User: The target is an acyltransferase from Alphaproteobacteria, possibly just one domain of it.

Target sequence: MRGKLLFFLGAFANGSGSKIVFGRGLRMINSKALKLGERVNFGVMARLECYGQNDAPETLISIGSGTSFGDYCHIGSTTGVKIGRNVLGGSNILIVDHNHGSPSSDLKNKISLEPRNRPLSSKGPITINDNVWIGDNCVILSGVEIGEGAIIAANSVVTSDVAPFELFIKR

Starting antibody Fv: VH: QVQLVQSGAEVRKPGASVKVSCKASGDTFTNRRTSWVRQAPGQGLEWMGSILPSIGITAYAQKFQGRVTITADESTSTAYMELSSLRSEDTAIYYCARDLTTNYIFGSWGKGTLVTVSS VL: DIQMTQSPSTLSASIGDRVTITCRASEGIMYNLAWYQQKPGKAPKLLIYKASKLESGAPSRFSGSGSGTDFTLTISSLQPDDFATYYCQQTDDRPSTFGGGTKLEIK

Structure prediction before any mutation:
């Protein structure tokens, strides 16, 4: 039994008190670096992947209480992803704090070595503040801060900061 | 670019209350969190609480819970901090500060209001 | 509450020196750390947020690093205008808390 699976089972076992719910097909990498609040929900096929640099525990993904995402959402962190309280996300949302071919094994197996030799580009960690609403199929990239109460329209690619209470629409 | 203008120095006796104002100019008052931070003479900075004016949500440090009340008036773009049951230890400069794009990161500060509590 | 411990409390340095100031959190705060400069009689001024992002208008000789519990503010080449007190602040959880400060004095 790996520590990531054991941590997930412990969190799920306390679900009635904390009400943390994941749909089927959840994938976690390095669950020790994952911090979840109460009443956090994800749909089916969620991927929460923490790519730590050493053995010492360090939070790489933090998700605040009351935050909910739909199906097929993927969060990948190398420098840090902080998601606040009461964030509402749709389905097919990608949140990754690096810009080039993901270090994930799935992408690595499918991508030629030439693109893999390019230097990774990262603007730093991602912060999504409280009460943000993210539409379906959005992509949130490295270094982005989304201000409290902002709305990200479906199918947006967010590459720069979004002001509090801003309606972000970008094609 | 926000300017924060605070009310003038206050002198109070122990047991009284004081209310300090912080008027914002340069817009964005409603959708930005305003916090209050104090600094006793020769001491460091201490966060007291905050308000988000658009929805009136407040948060208070537990040390001040029950003694501090933070309010806002959107029509005048002014936040207020009232501290009751004053003690000599409450002698400090009281700053208002405005969050950048996230909670708790203070990009703009008022010049401070000295509150002196003495008998 | 998350306790923030700064060291040293006082630092003496000469113009041109490379200066480092450290800040430690009592629990992990990820990258959620800010640095402020305060001169006597003035309000604090934001220098660094999210551990390493330089605030607009702050001199490029200032940089921040660290994550988790251990953080550093670096001044690459000390200037006369840099003699001040520096505060770190965790911005991860309520209540937001400050370090005790580091007074940077001319040697």
């Amino acid at each position: 039994m790996r520590g990531k699976l054991l941590f997930f089972l412990g969190a799920f076992a306390n679900g009635s008190g904390s009400k943390i719910v994941f749909g089927r097909g959840l994938r976690m990498i390095n669950s020790k670096a994952l911090k979840l609040g109460e009443r956090v929900n994800f749909g089916v096929m969620a991927r929460l992947e923490c790519y730590g640099q050493n053995d010492a525990p360090e939070t790489l993904i933090s998700i605040g209480s009351g935050t909910s995402f739909g199906d097929y959402c993927h969060i990948g962190s190398t420098t840090g992803v902080k998601i606040g309280r009461n964030v509402l996300g749709g389905s097919n949302i990608l949140i990754v704090d690096h810009n080039h071919g993901s270090p994930s094994s799935d992408l690595k197996n499918k991508i030629s070595l030439e693109p893999r030799n390019r230097p990774l580009s990262s603007k730093g960690p991602i912060t999504i503040n409280d009460n943000v609403w993210i539409g379906d199929n959005c992509v949130i990239l490295s270094g982005v801060e989304i201000g409290e109460g902002a709305i990200i329209a479906a199918n947006s690619v967010v590459t720069s900061d979004v002001a509090p209470f801003e309606l972000f629409i970008k094609r | 670019q926000v300017q924060l203008v605070q009310s003038g120095a206050e002198v109070r006796k122990p047991g009284a209350s004081v209310k300090v104002s912080c008027k914002a100019s340069g817009d964005t008052f409603t959708n930005r969190r305003t916090s209050w931070v104090r600094q006793a003479p020769g001491q460091g900075l201490e966060w007291m609480g905050s308000i988000l004016p658009s929805i009136g949500i407040t948060a208070y440090a537990q040390k001040f819970q029950g003694r501090v009340t933070i309010t806002a008036d959107e029509s005048t773009s002014t936040a207020y901090m009232e501290l009751s049951s004053l003690r000599s230890e409450d002698t400090a400069i009281y700053y208002c500060a405005r969050d950048l794009t996230t909670n708790y990161i203070f990009g703009s500060w008022g010049k401070g209001t000295l509150v002196t509590v003495s008998s | 509450d998350i306790q923030m411990t700064q060291s040293p409390s006082t630092l003496s340095a000469s113009i041109g020196d490379r200066v480092t100031i450290t800040c430690r959190a009592s629990e992990g705060i990820m990258y959620n750390l800010a640095w402020y400069q305060q001169k006597p009689g003035k309000a604090p001024k934001l220098l660094i947020y999210k551990a390493s992002k330089l605030e607009s208008g702050a001199p490029s000789r200032f940089s921040g690093s660290g994550s988790g519990t251990d953080f550093t503010l670096t001044i690459s080449s000390l200037q006369p205008d840099d003699f001040a007190t520096y505060y770190c602040q965790q911005t991860d959880d309520r209540p937001s808390t400050f370090g005790g400060g580091t007074k940077l004095e001319i040697k």

Where does the antibody sit?

Reply: Its heavy chain (HC) meets the target's loops around E145, E148, P164 and F165, while its light chain (LC) covers G80, K82, R85 and P125 to T127. Numbering runs sequentially along each chain, and residues without a chain label are the target's. All structures and binding effects here are computed, not measured.

User: What does HC T to H at position 102 do?

Reply: Predicted affinity is about the same, so the starting design remains the reference. Threonine touches N129 and hydrogen-bonds to E145. Histidine rests against P164 instead, perhaps an even trade.

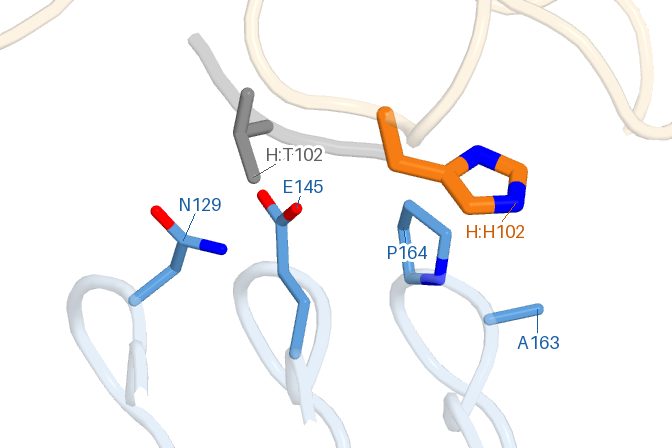
HC T102H near target N129, E145 and P164, with the old side chain gray, the new one orange and target residues blue. The close-ups each come from a single predicted structure, whose polar contacts are dashed; the text counts only contacts that most of the models share.

User: And HC N to F at position 31?

Reply: The modelled interaction holds steady, and the mutation is dropped. Both side chains lie against F165, so an aromatic partner brings no evident advantage.

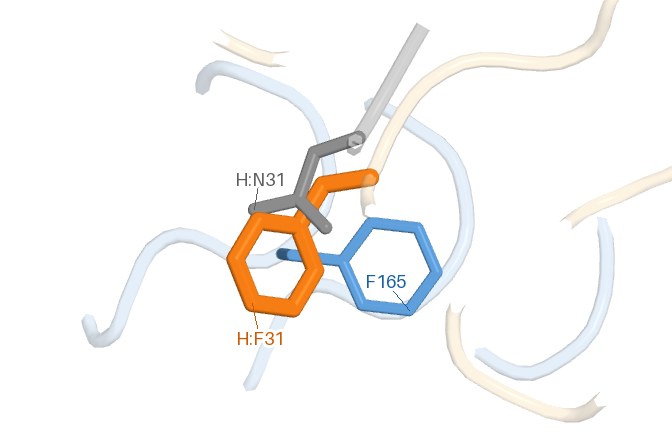
HC N31F beside target F165.

User: What about HC N to T at position 31 with I to T at position 105?

Reply: The modelled interface improves, making this mutant the reference. HC T31 still touches F165, and HC position 105 has no stable target contact either way. Nearby, HC T101 trades its hydrogen bond to E145 for a backbone one to N129, and the HC T102 backbone bonds to E145. This loop may settle better, but neither mutation can be credited alone.

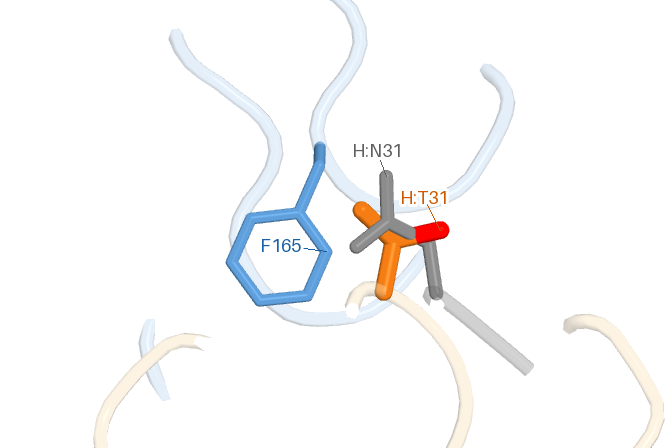
HC N31T beside target F165.

User: Suppose we combine HC G to S at position 56 and T to S at position 101 with LC Y to W at position 31 and R to K at position 94?

Reply: Predicted affinity hardly moves, and the reference stays. In a shifted pose, LC K94 forms a salt bridge with E148, whereas arginine sat near the like-charged R85. HC S101 hydrogen-bonds to E145, and HC S56 makes no steady contact. LC W31 adds packing but loses tyrosine's hydrogen bonds to the I126 backbone and T127, so gains and losses may cancel.

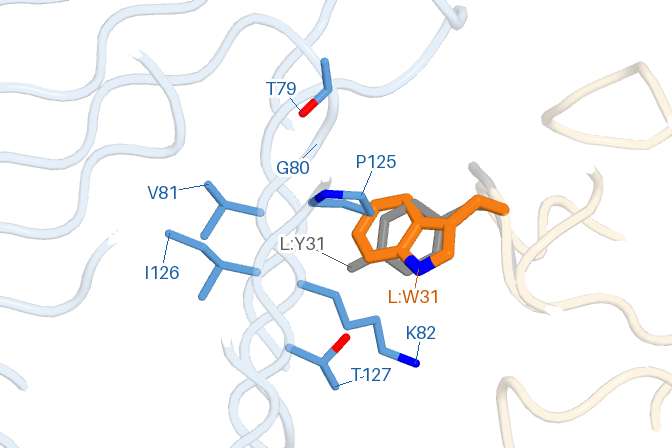
LC Y31W among target G80, V81, K82, P125, I126 and T127.

User: How about HC T to V at position 31 with LC Y to F at position 31?

Reply: This is an equally good predicted binder and is not adopted. Valine keeps the F165 contact. Phenylalanine lacks the hydroxyl for bonding to I126 and T127 but still lies against G80 and P125 and adds K82, suggesting that ring packing matters more here.

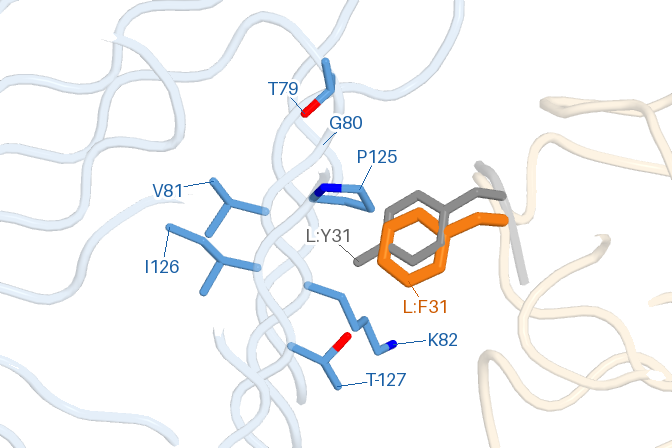
LC Y31F near target G80, K82, P125, I126 and T127.

User: What happens with HC T to V at position 102?

Reply: Predicted affinity is lower, so threonine stays. Valine touches E145 without threonine's hydrogen bonds to it, and neighboring HC N103 loses its bond to E148. That combined loss may explain the drop, since histidine also gave up E145 bonding, at no apparent cost in the starting design.

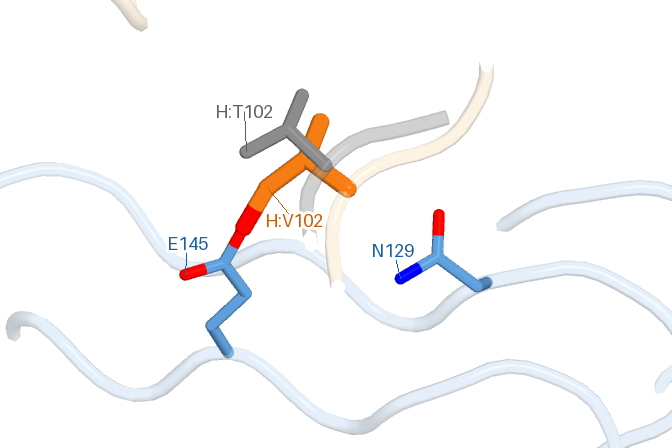
HC T102V near target N129 and E145.

User: And LC Y to W at position 31 alone?

Reply: The modelled interaction is about as strong, leaving the reference in place. The larger ring adds packing on V81, K82 and I126 in place of tyrosine's hydrogen bonds. The pose shifts, and HC I57 replaces HC T31 against F165.

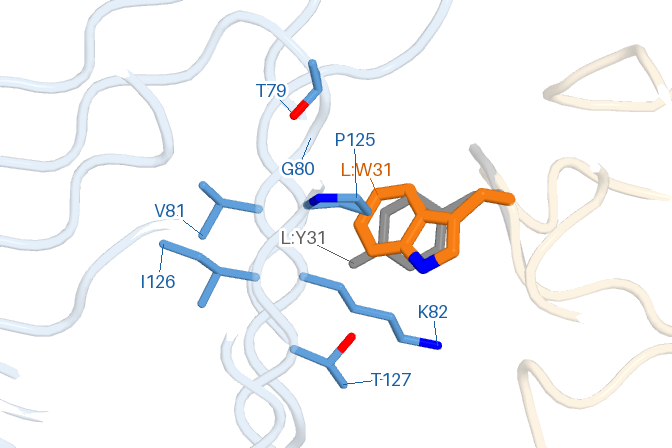
LC Y31W among target G80, V81, K82, P125 and I126.

User: What of HC T to M at position 101 with LC D to T at position 92?

Reply: Expected binding is similar, and neither is kept. Methionine reaches beyond E145 to G147, D161 and P164. LC T92 retains the backbone hydrogen bond to K82 but loses the salt bridges to K35 and K82, possibly offsetting the added packing.

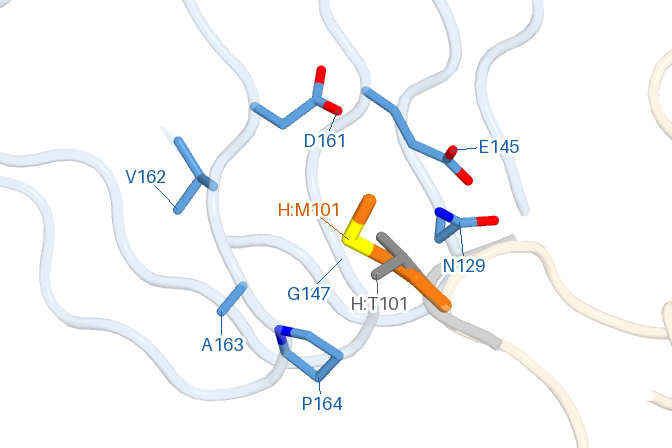
HC T101M near target N129, E145, G147, D161 and P164.

User: Or HC T to H at position 101 with LC R to W at position 94?

Reply: The modelled interface is no better or worse, so the reference holds. Histidine only grazes N129 and E145, where threonine made firmer contact. Tryptophan lies against R85 without arginine's repulsion, but HC D99 now approaches the like-charged E148.

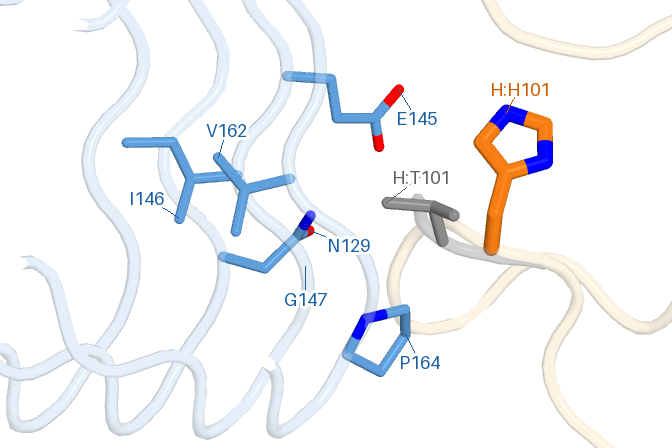
HC T101H near target N129 and E145.

User: What does HC R to Y at position 33 do?

Reply: The modelled interaction gets stronger, and this becomes the reference. Arginine formed a salt bridge with E148; tyrosine hydrogen-bonds to it and also sets its ring against P164, a pairing that plausibly suits neighboring acidic and nonpolar surfaces. The pose shifts, bringing HC I57 onto F165 while HC T31 leaves it. HC T101 now hydrogen-bonds to E145, and HC T102 to N129.

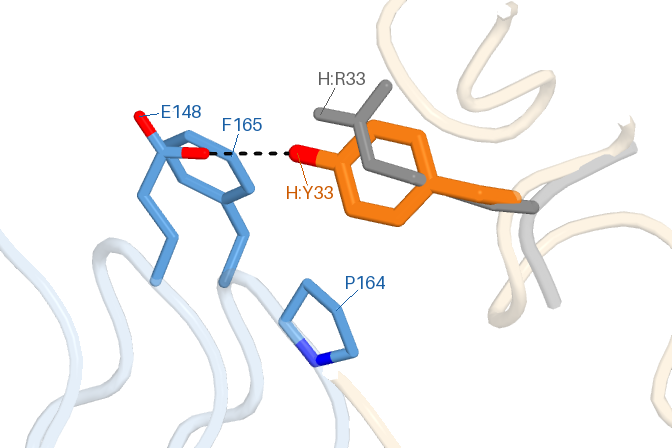
HC R33Y near target E148, P164 and F165, with the old binder laid onto the new pose.

User: Take HC T to K at position 101, plus LC Y to D at position 31, D to Y at position 93 and R to T at position 94.

Reply: That is a far poorer predicted binder and is discarded. No reliable pose emerges, so its contacts are unknown. The replaced residues supplied the LC Y31 ring, a hydrogen bond to E145, and salt bridges from LC D93 to R85 and LC R94 to E148. Losing them together may be too much.

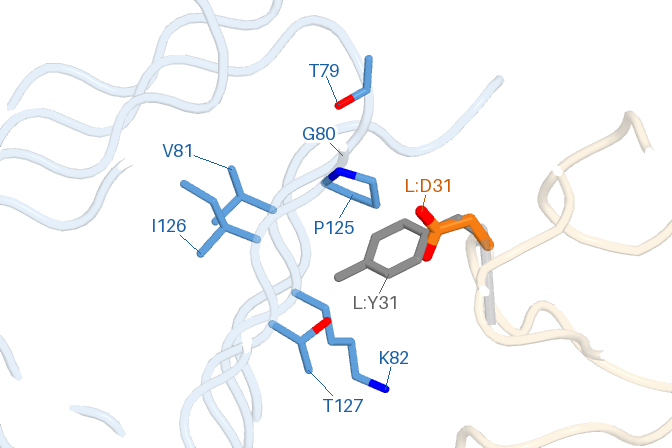
LC Y31D near target G80, K82, P125 and T127, with the mutant laid onto the reference's pose.

User: And HC I to V at position 57?

Reply: Predicted affinity is essentially unchanged, so isoleucine stays. Valine also reaches F165, suggesting that the extra carbon contributes little.

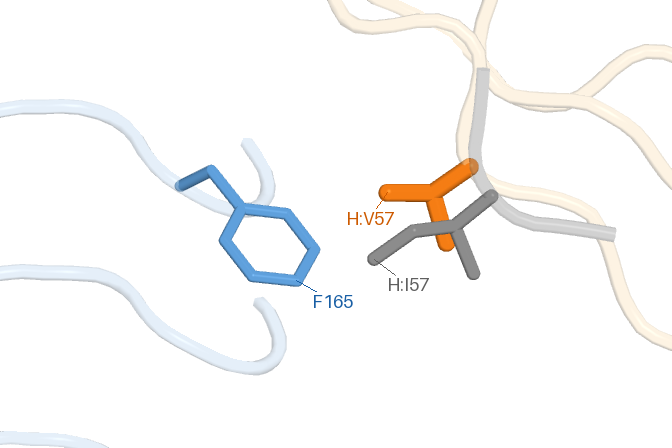
HC I57V beside target F165.

User: What about HC Y to F at position 33, with LC Y to M at position 31, D to E at position 92 and R to L at position 94?

Reply: The modelled interface deteriorates sharply, and the reference stands. The antibody cannot be placed with confidence. HC F33 and LC L94 lack the groups that bonded to E148, LC M31 has no ring, and LC E92 lengthens the acid that paired with K82. Any of these could contribute.

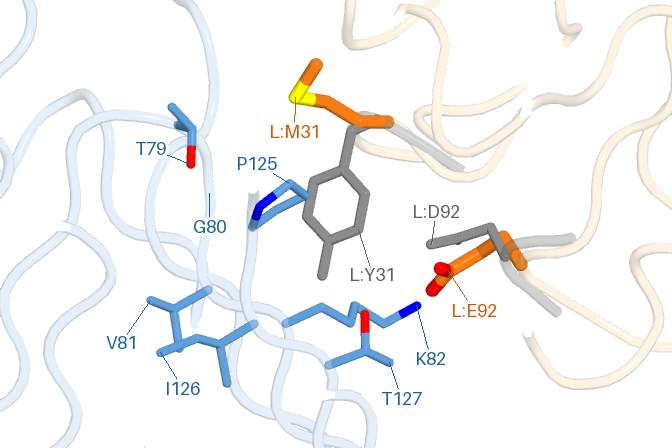
LC Y31M and D92E near target G80, K82, P125 and T127, with the mutant laid onto the reference's pose.

User: How does LC Y to W at position 31 fare on this reference?

Reply: It is expected to bind about as well and is not retained. Tryptophan keeps the packing on G80, K82 and P125 and adds V81, while tyrosine's hydrogen bonds disappear.

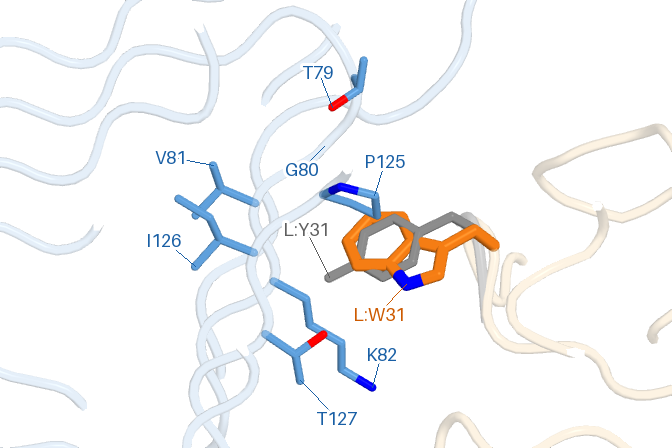
LC Y31W among target G80, V81, K82 and P125.

User: Consider HC I to V at position 57 and T to V at position 102, with LC N to L at position 32 and R to K at position 94.

Reply: Predicted affinity is higher, and the whole set enters the reference. LC L32 packs against K82, which asparagine only brushed, and LC K50 gains contact with E145. LC K94 preserves the E148 salt bridge, and HC V57 the F165 contact. HC V102 loses threonine's hydrogen bonds but keeps its packing on E145, G147 and P164. Valine there was unfavorable earlier, so either the shifted pose suits it or the other mutations compensate; none can claim the gain alone.

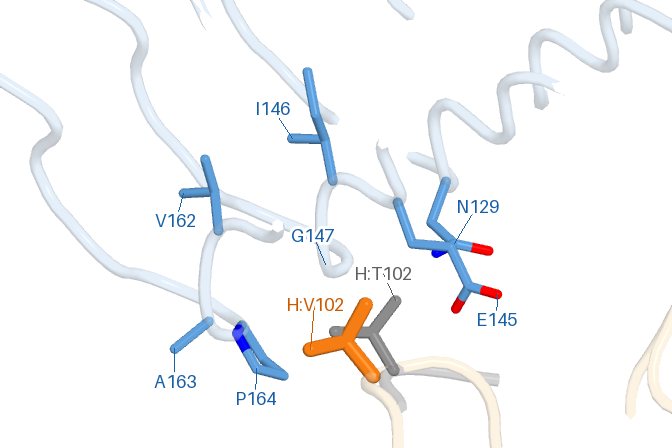
HC T102V near target N129, E145, G147 and P164.

User: And LC D to E at position 93?

Reply: The modelled interaction stays level, and aspartate is kept. The longer glutamate loses the R85 salt bridge, while LC K50 gains contact with P125. That bridge seems dispensable on its own.

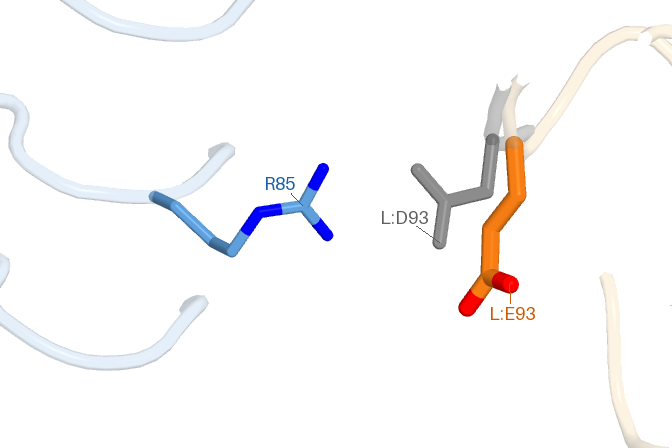
LC D93E beside target R85.

User: Which design is best overall, and what does this target want?

Reply: The current reference, carrying HC T31, Y33, V57, V102 and T105 with LC L32 and K94, is expected to be a far stronger binder than the start.

Its sequence: VH: QVQLVQSGAEVRKPGASVKVSCKASGDTFTTRYTSWVRQAPGQGLEWMGSILPSIGVTAYAQKFQGRVTITADESTSTAYMELSSLRSEDTAIYYCARDLTVNYTFGSWGKGTLVTVSS VL: DIQMTQSPSTLSASIGDRVTITCRASEGIMYLLAWYQQKPGKAPKLLIYKASKLESGAPSRFSGSGSGTDFTLTISSLQPDDFATYYCQQTDDKPSTFGGGTKLEIK

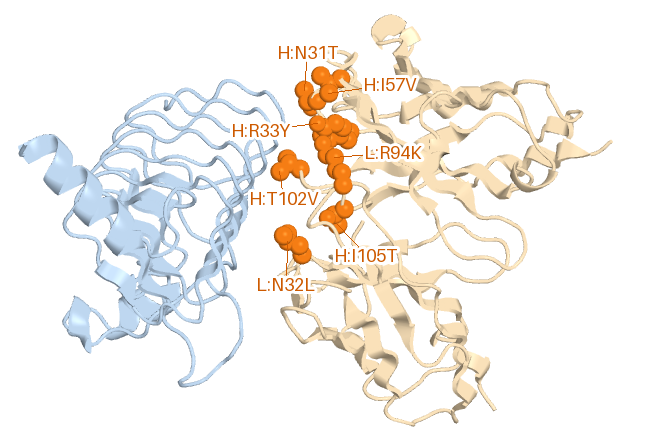
The final complex, with the target pale blue, the binder pale orange and side chains that differ from the start as orange spheres.

The predictions favor tyrosine at HC 33, bridging E148 and P164, and aliphatic side chains at HC 52, 55 and 57 against F165. They favor an aromatic ring at LC 31 over G80 and P125, with its hydroxyl optional, flanked by LC M30 and L32 against K82. Complementary charges complete the best model: LC K50 with E145, D92 with K82, D93 with R85 and K94 with E148.

HC 101 tolerates varied side chains, whereas valine at HC 102 depends on context. The predictions argue against removing the LC 31 ring together with E148's partners, though those losses appear only within larger sets of mutations.